Nanobody substitutions against a Listeria single-strand binding protein

The target is the single-strand binding protein (helix-destabilizing protein) of Listeria: MSFNLKNQTTLTGHISTDIYFKEVGDKKIPYAFFVIAVKQNYKTNGAYETDFIPIVAWRQQATFLQDNAMKGQLVTLQCSVTTKSMNVGQKRKTEIGLKLENFSLLEHKQAVIIRQTNKNMQVYPEDAFPPEDVMSQFDQAYGVEGMDQSGFPNGGFA

The starting nanobody, numbered sequentially rather than by an antibody scheme, is: QVQLQESGGGLVQPGGSLRLSCAASGDTSNAALVGWYRQSPGKQRELVATITSGGDTDHVYSVKGRFTISRENAKNAWYLQMNSLKPEDTGVYYCHAILGPFSQSWGQGTQVTVSS

The predicted pose of the binder on its target:
Amino acid sequence: MSFNLKNQTTLTGHISTDIYFKEVGDKKIPYAFFVIAVKQNYKTNGAYETDFIPIVAWRQQATFLQDNAMKGQLVTLQCSVTTKSMNVGQKRKTEIGLKLENFSLLEHKQAVIIRQTNKNMQVYPEDAFPPEDVMSQFDQAYGVEGMDQSGFPNGGFA
Amino acid sequence: QVQLQESGGGLVQPGGSLRLSCAASGDTSNAALVGWYRQSPGKQRELVATITSGGDTDHVYSVKGRFTISRENAKNAWYLQMNSLKPEDTGVYYCHAILGPFSQSWGQGTQVTVSS
Repeated sequence: MSFNLKNQTTLTGHISTDIYFKEVGDKKIPYAFFVIAVKQNYKTNGAYETDFIPIVAWRQQATFLQDNAMKGQLVTLQCSVTTKSMNVGQKRKTEIGLKLENFSLLEHKQAVIIRQTNKNMQVYPEDAFPPEDVMSQFDQAYGVEGMDQSGFPNGGFA
Repeated sequence: QVQLQESGGGLVQPGGSLRLSCAASGDTSNAALVGWYRQSPGKQRELVATITSGGDTDHVYSVKGRFTISRENAKNAWYLQMNSLKPEDTGVYYCHAILGPFSQSWGQGTQVTVSS
């Protein structure tokens, strides 16, 4: 485990939105954003409640998401908790967010595609795409922040 | 900050229909996820339905086949068509939007009462 033990969050769930990807600022820093759906372990009103949690990723993690992840996939995420403070009118408001530090895909894209396509498709498991998990942490550098996407701290290396 | 306002709630008899609307004060066409939640008396708020920016919908089991979420990006609005209403559908319905990593909004709620 390569991230700070004092600030870590692990989430397992399904990617519930498309991966929004953009290169931000003059330095074209990769940025990605998605929402993970995480079910609770107990029922409320006869049904399991789902938490929809926004996740932001930068640099190599953002690029790896764009290249390797898709909506519907079961994933495990290692995140850190971040904050953003902003002025809303005359009040200061602080929001909490989650920054992706590492992730593992717990199923191949082909399984998701087959599930979404329904019948009429012969299922062939993708033996060429094992879950990816830890490689990008060793190559990642947090030296420069570009301009913010809406809702992300500007210039911060949190 | 985007503000959300629900409308369309009211009193209806069992088996009846209502259409809820959520209007946003700003652009929500790129909101990653929008949806509806409800809170019945004495219970915690629960998810009802969601729809992504790409139009993919999901409904909880208790409302499948009866409720339909839809989204109209040009009007910054989304809707919940509620058919075959039952007394257990009674509650306050809230619209919700996830606009970005630090940007979520909730509406104030609209009362739906299903009673004879």

All structures and binding effects described here are computed predictions, not measurements.

1. Leu33→Ile/Pro101→Arg is predicted to impair binding severely. In the starting design, our first template, Leu33 in CDR1 lies against target Thr17 and Phe52, while Pro101 in CDR3 rests on target Phe33. The candidate cannot be placed reliably on the target. A long, charged arginine may suit the proline's nonpolar site poorly, though the altered branching at binder position 33 could also contribute. Neither substitution is kept.

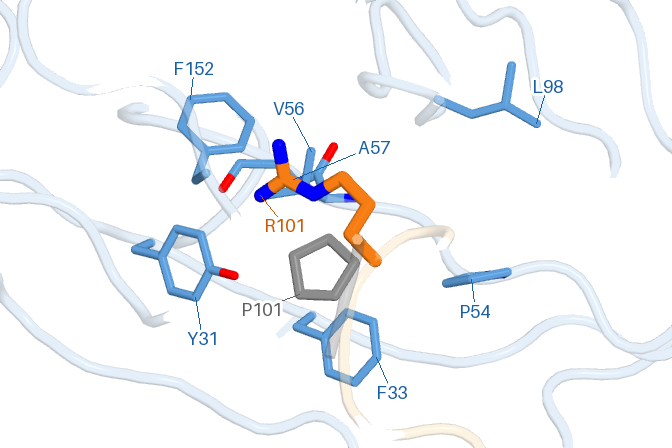
Pro101→Arg with target Tyr31, Phe33, Pro54 and Val56, showing the old side chain in gray, the new one in orange and target residues in blue. Each close-up shows one of several predicted models, with close polar atoms joined by dashes; a bond that most other predictions lack is treated as absent in the text.

2. Asn30→Leu is expected to help, and this candidate becomes the template. Neither side chain at this CDR1 position makes a lasting contact with the target. The nanobody shifts, and its Ala32 loses contact with target Thr17. An indirect effect on the loop is possible, but the contacts do not explain the gain.

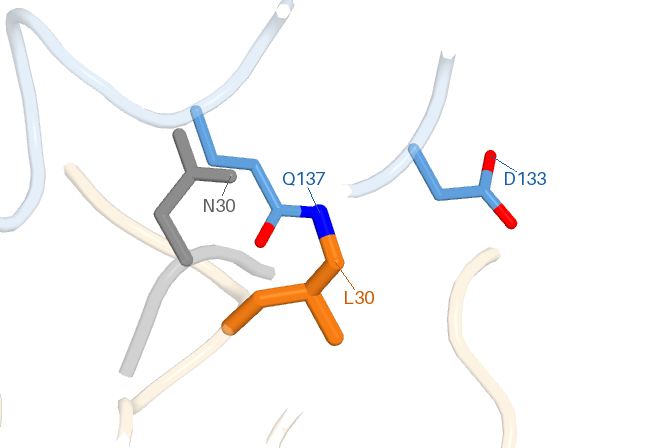
Asn30→Leu, shown with target Asp133 and Gln137.

3. With Ile98→Val, predicted affinity decreases sharply. Ile98 in CDR3 sits against a hydrophobic patch formed by target Val35, Phe52 and Pro54. Valine keeps the branching and the nonpolar character and is only one carbon smaller, yet no dependable binding mode emerges. This suggests that the patch needs a close fit, including the full reach of isoleucine. The template keeps Ile98.

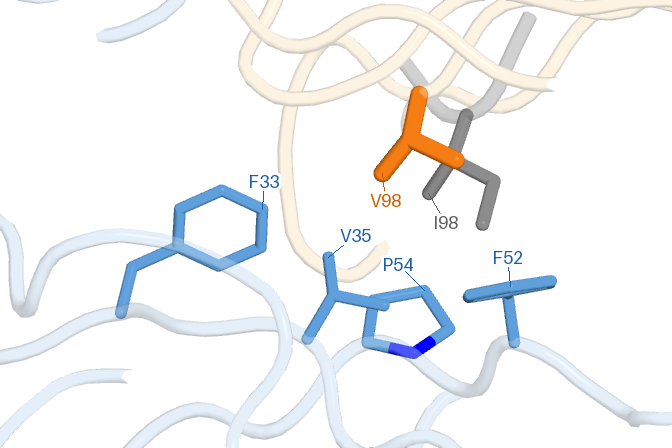
Ile98→Val, shown with target Phe33, Val35, Phe52 and Pro54.

4. Pro101→Ile/Phe102→Asp is predicted to be strongly deleterious. In the template's CDR3, Pro101 contacts target Phe33, Val56 and Tyr142, and Phe102 lies across target Lys84, Glu95, Ile96 and Gly97, also reaching Met147. The candidate has no well-defined placement and is dropped. Aspartate removes a broad ring and could bring negative charge close to target Glu95, but that effect cannot be separated from the loss of the proline.

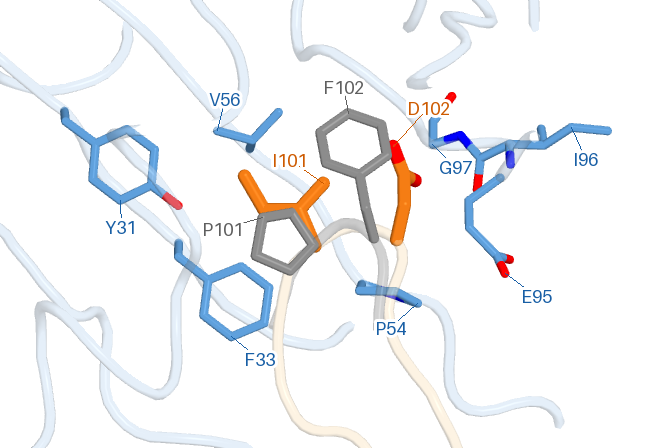
Pro101→Ile/Phe102→Asp, shown with target Phe33, Val56, Glu95, Ile96 and Gly97.

5. Leu33→Ala/Gly54→Tyr is expected to hurt badly, so the template stands. Binder Leu33 covers target Thr17 and Phe52, whereas Gly54 in CDR2 only grazes target Asp18. After the substitutions, the model settles on no credible complex. Alanine probably gives up useful hydrophobic contact, and tyrosine may be too bulky for the glycine's place; either could account for the result.

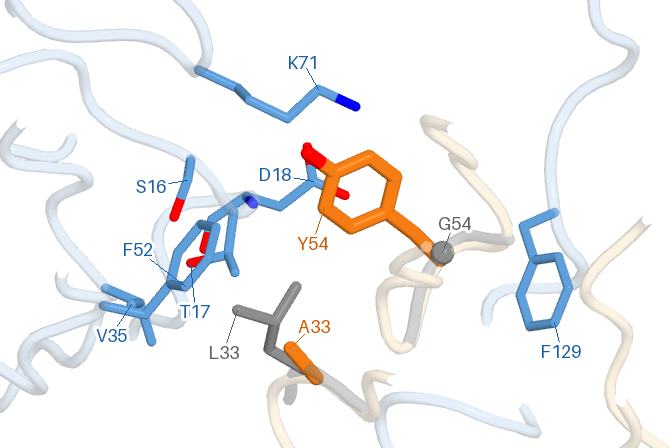
Leu33→Ala/Gly54→Tyr, shown with target Thr17, Asp18, Phe52 and Lys71.

6. With Ser29→Glu/Thr52→Arg, the modelled interaction gets stronger. Thr52 in CDR2 only brushes target Ser16 and Thr17, but the longer arginine hydrogen-bonds to both the backbone and side chain of Ser16 and leans on Thr17. The nanobody moves, bringing its Phe102 against target Thr82. Binder position 29 in CDR1 has no persistent contact before or after, so arginine is the likelier contributor, although it is not tested alone. Both substitutions enter the template.

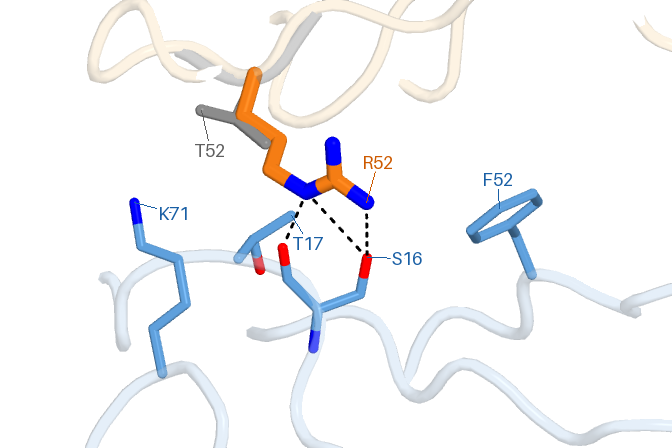
Thr52→Arg, shown with target Ser16, Thr17, Phe52 and Lys71.

7. Gly100→Trp/Pro101→Leu is predicted to impair binding greatly. In CDR3, Gly100 lightly touches target Phe33 and Pro54, while Pro101 sits on target Phe33 and Val56. Larger hydrophobic residues might seem a good match for this surface, but the candidate finds no reliable orientation. Glycine permits unusual backbone angles and proline restricts them, so replacing both may distort the loop as well as crowd it. The template is unchanged.

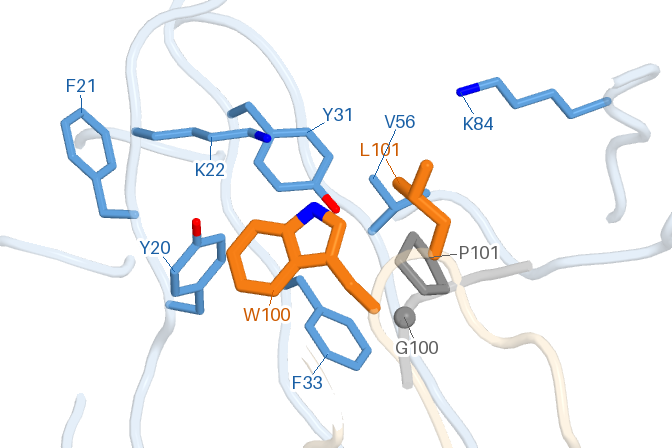
Gly100→Trp/Pro101→Leu, shown with target Tyr20, Tyr31, Phe33 and Val56.

8. For Arg52→Thr/Ser53→Asn, predicted affinity decreases. The restored threonine contacts target Thr17 and hydrogen-bonds to target Lys71, but the bonds to target Ser16 disappear. Next to it in CDR2, Asn53 skims target Asp18, where serine has no stable contact. As the nanobody shifts, its Leu33 and Asp56 gain packing against target Thr17 and Lys71 respectively, and its Phe102 leaves target Thr82. The new contacts apparently fail to compensate, which supports a role for Arg52, though Asn53 may carry its own cost. The template retains Arg52 and Ser53.

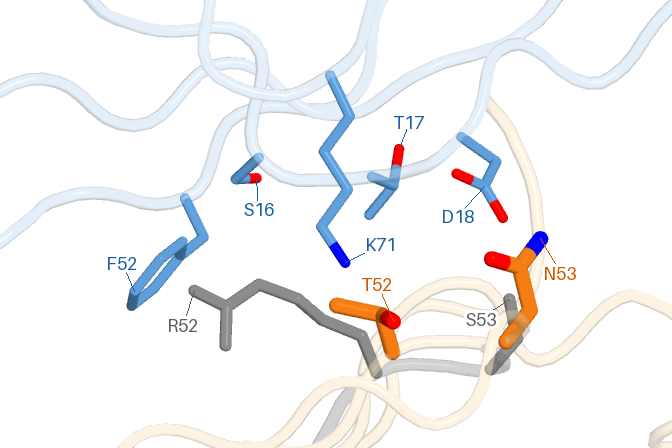
Arg52→Thr/Ser53→Asn, shown with target Ser16, Thr17, Asp18 and Lys71.

9. Asp56→Trp/Gln104→Tyr is predicted to be highly deleterious. Asp56 in CDR2 forms a salt bridge with target Lys71, and Gln104 in CDR3 makes glancing contact with target Pro54. With the two aromatics, the complex is too uncertain to read. Losing the charge pair is a plausible cause, although added bulk at either site could matter too. Neither substitution goes forward.

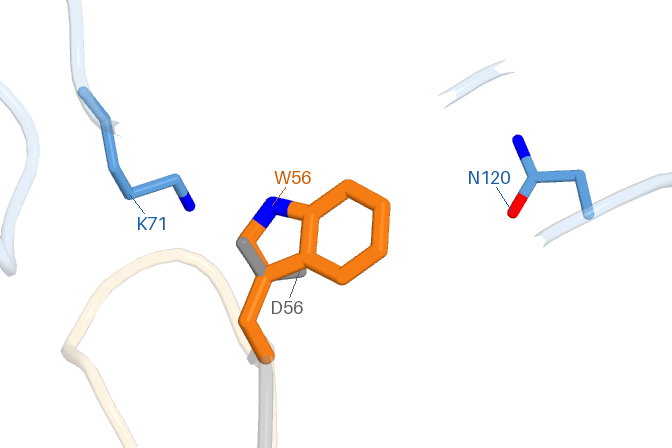
Asp56→Trp, shown with target Lys71 and Asn120.

10. With Thr50→Ala/Pro101→Leu, the modelled interaction gets much weaker. Thr50 in CDR2 rests against target Phe52, and binder Pro101 against target Phe33 and Val56. The candidate does not dock convincingly and is set aside. Alanine may leave a gap beside the target's ring, while leucine may loosen CDR3. Candidate 7 shares this leucine and a large predicted loss, which casts suspicion on it without isolating it.

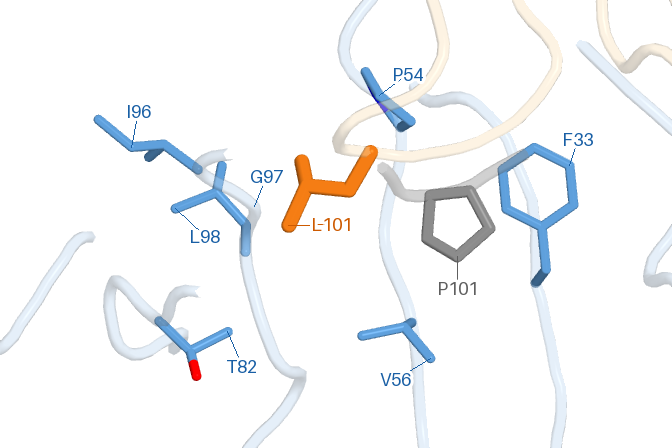
Pro101→Leu, shown with target Phe33, Pro54 and Val56.

11. Gly54→Ser/Phe102→Tyr is predicted to improve binding. Where glycine only grazes target Asp18, Ser54 hydrogen-bonds to target Lys71, already the partner of binder Asp56. Tyr102 preserves the ring's contacts with target Thr82, Lys84, Glu95, Ile96 and Gly97, and adds packing against Thr83 and a hydrogen bond to Thr82. The nanobody also shifts, settling its Gln104 onto target Pro54. Each substitution adds a hydroxyl group and seems to extend the existing fit, though their shares of the gain are unknown. Both join the template.

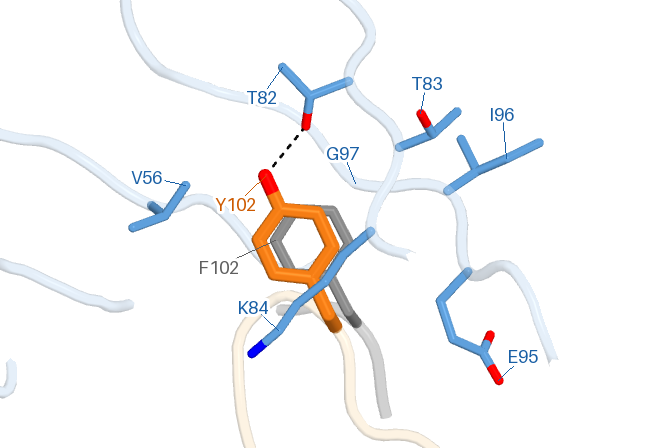
Phe102→Tyr, shown with target Thr82, Thr83, Lys84, Glu95, Ile96 and Gly97.

12. Pro101→Ala/Tyr102→Pro is expected to hurt severely. In the template, Pro101 meets target Phe33 and Val56, and Tyr102 spans the target strands carrying Thr82 to Lys84 and Glu95 to Gly97. The candidate yields no trustworthy arrangement. Moving the proline along by one position removes the aromatic ring and its hydroxyl, and probably changes the loop's shape as well. The template stays as it is.

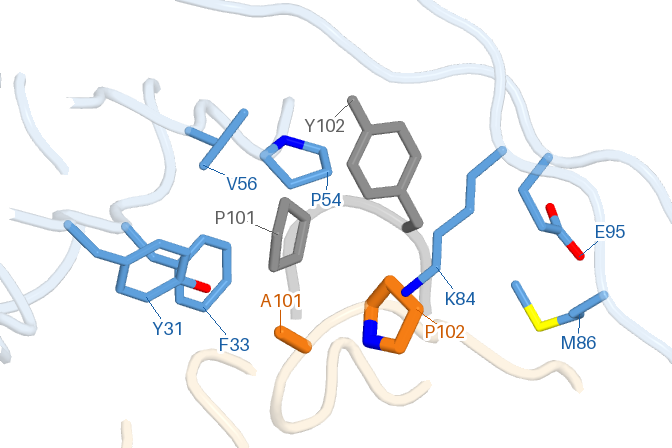
Pro101→Ala/Tyr102→Pro, shown with target Phe33, Val56, Lys84 and Glu95.

13. With Ile98→Tyr, predicted affinity decreases steeply. Isoleucine fits against target Val35, Phe52 and Pro54, whereas tyrosine leaves the nanobody without a clear position. Its large, flat ring and polar tip probably fit this patch poorly. Taken with the valine in candidate 3, this points to a site selective for size and shape, and Ile98 stays.

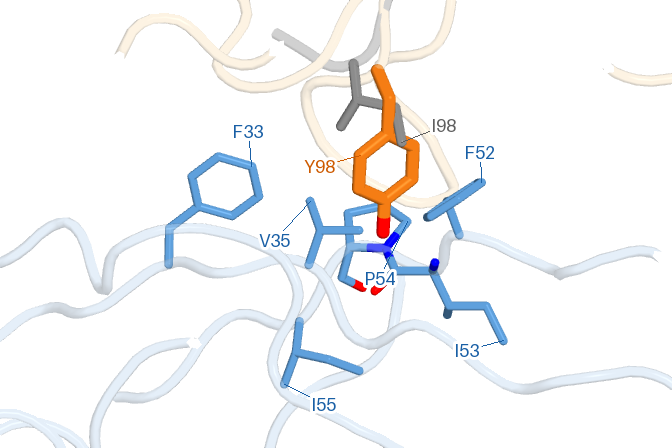
Ile98→Tyr, shown with target Phe33, Val35, Phe52 and Pro54.

14. Ala32→Tyr is predicted to impair binding greatly. In CDR1, the tyrosine keeps alanine's contact with target Phe33 and adds one with target Tyr20. However, the nanobody shifts, and its Tyr102 and Gln104 lose their packing against target Thr82 and Pro54 respectively. The larger side chain appears to gain a local contact at the cost of how CDR3 is seated, and it is not kept.

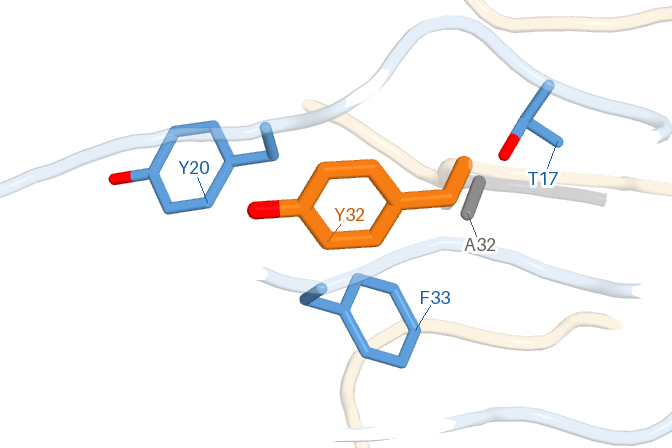
Ala32→Tyr, shown with target Thr17, Tyr20 and Phe33.

15. With Ile98→Val/Tyr102→Arg, the modelled interaction gets far weaker. The pair shortens the side chain facing target Val35, Phe52 and Pro54 and replaces the tyrosine bonded to target Thr82, and no reliable complex results. Valine alone causes a large predicted loss in candidate 3, so this says little about arginine itself. The template is retained.

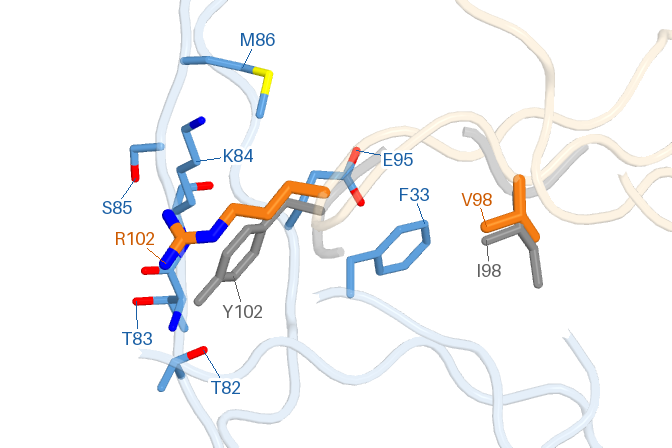
Ile98→Val/Tyr102→Arg, shown with target Phe33, Thr82, Lys84 and Glu95.

The best design overall is candidate 11, which carries Ser29→Glu/Asn30→Leu/Thr52→Arg/Gly54→Ser/Phe102→Tyr. It is predicted to bind far better than the starting nanobody, with moderate confidence in the modelled interface.

Its sequence is: QVQLQESGGGLVQPGGSLRLSCAASGDTELAALVGWYRQSPGKQRELVATIRSSGDTDHVYSVKGRFTISRENAKNAWYLQMNSLKPEDTGVYYCHAILGPYSQSWGQGTQVTVSS

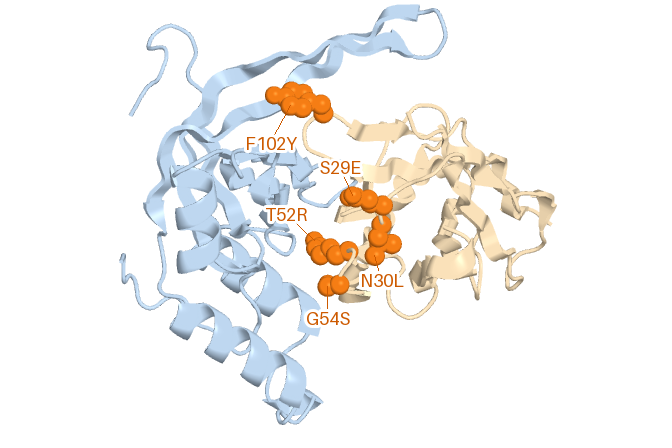
The whole final complex, with the target in pale blue, the binder in pale orange and the side chains that differ from the start as orange spheres.

Against this target, the predictions favor a closely fitted nonpolar center over target Phe33, Val35, Phe52, Pro54 and Val56. The clearest preferences, from single substitutions, are isoleucine over valine or tyrosine at binder position 98 and a small alanine over tyrosine at 32. Binder Leu33, Thr50 and Pro101, with framework Leu47, complete this packing and look worth preserving, although the first three change only in pairs and Leu47 is untested. Binder position 102 favors an aromatic ring across the target strands, with tyrosine also offering a hydrogen bond to target Thr82.

Around that center, the predictions favor polar CDR2 side chains with specific partners: a long Arg52 reaching target Ser16, and a small Ser54 and an acidic Asp56 sharing target Lys71. This evidence also comes from paired substitutions, and binder Glu29 and Leu30 have no contacts that explain their role. The changes to avoid are those that trim the nonpolar center, remove the CDR3 proline or aromatic ring, give up the salt bridge, or put large aromatics in place of smaller interface residues.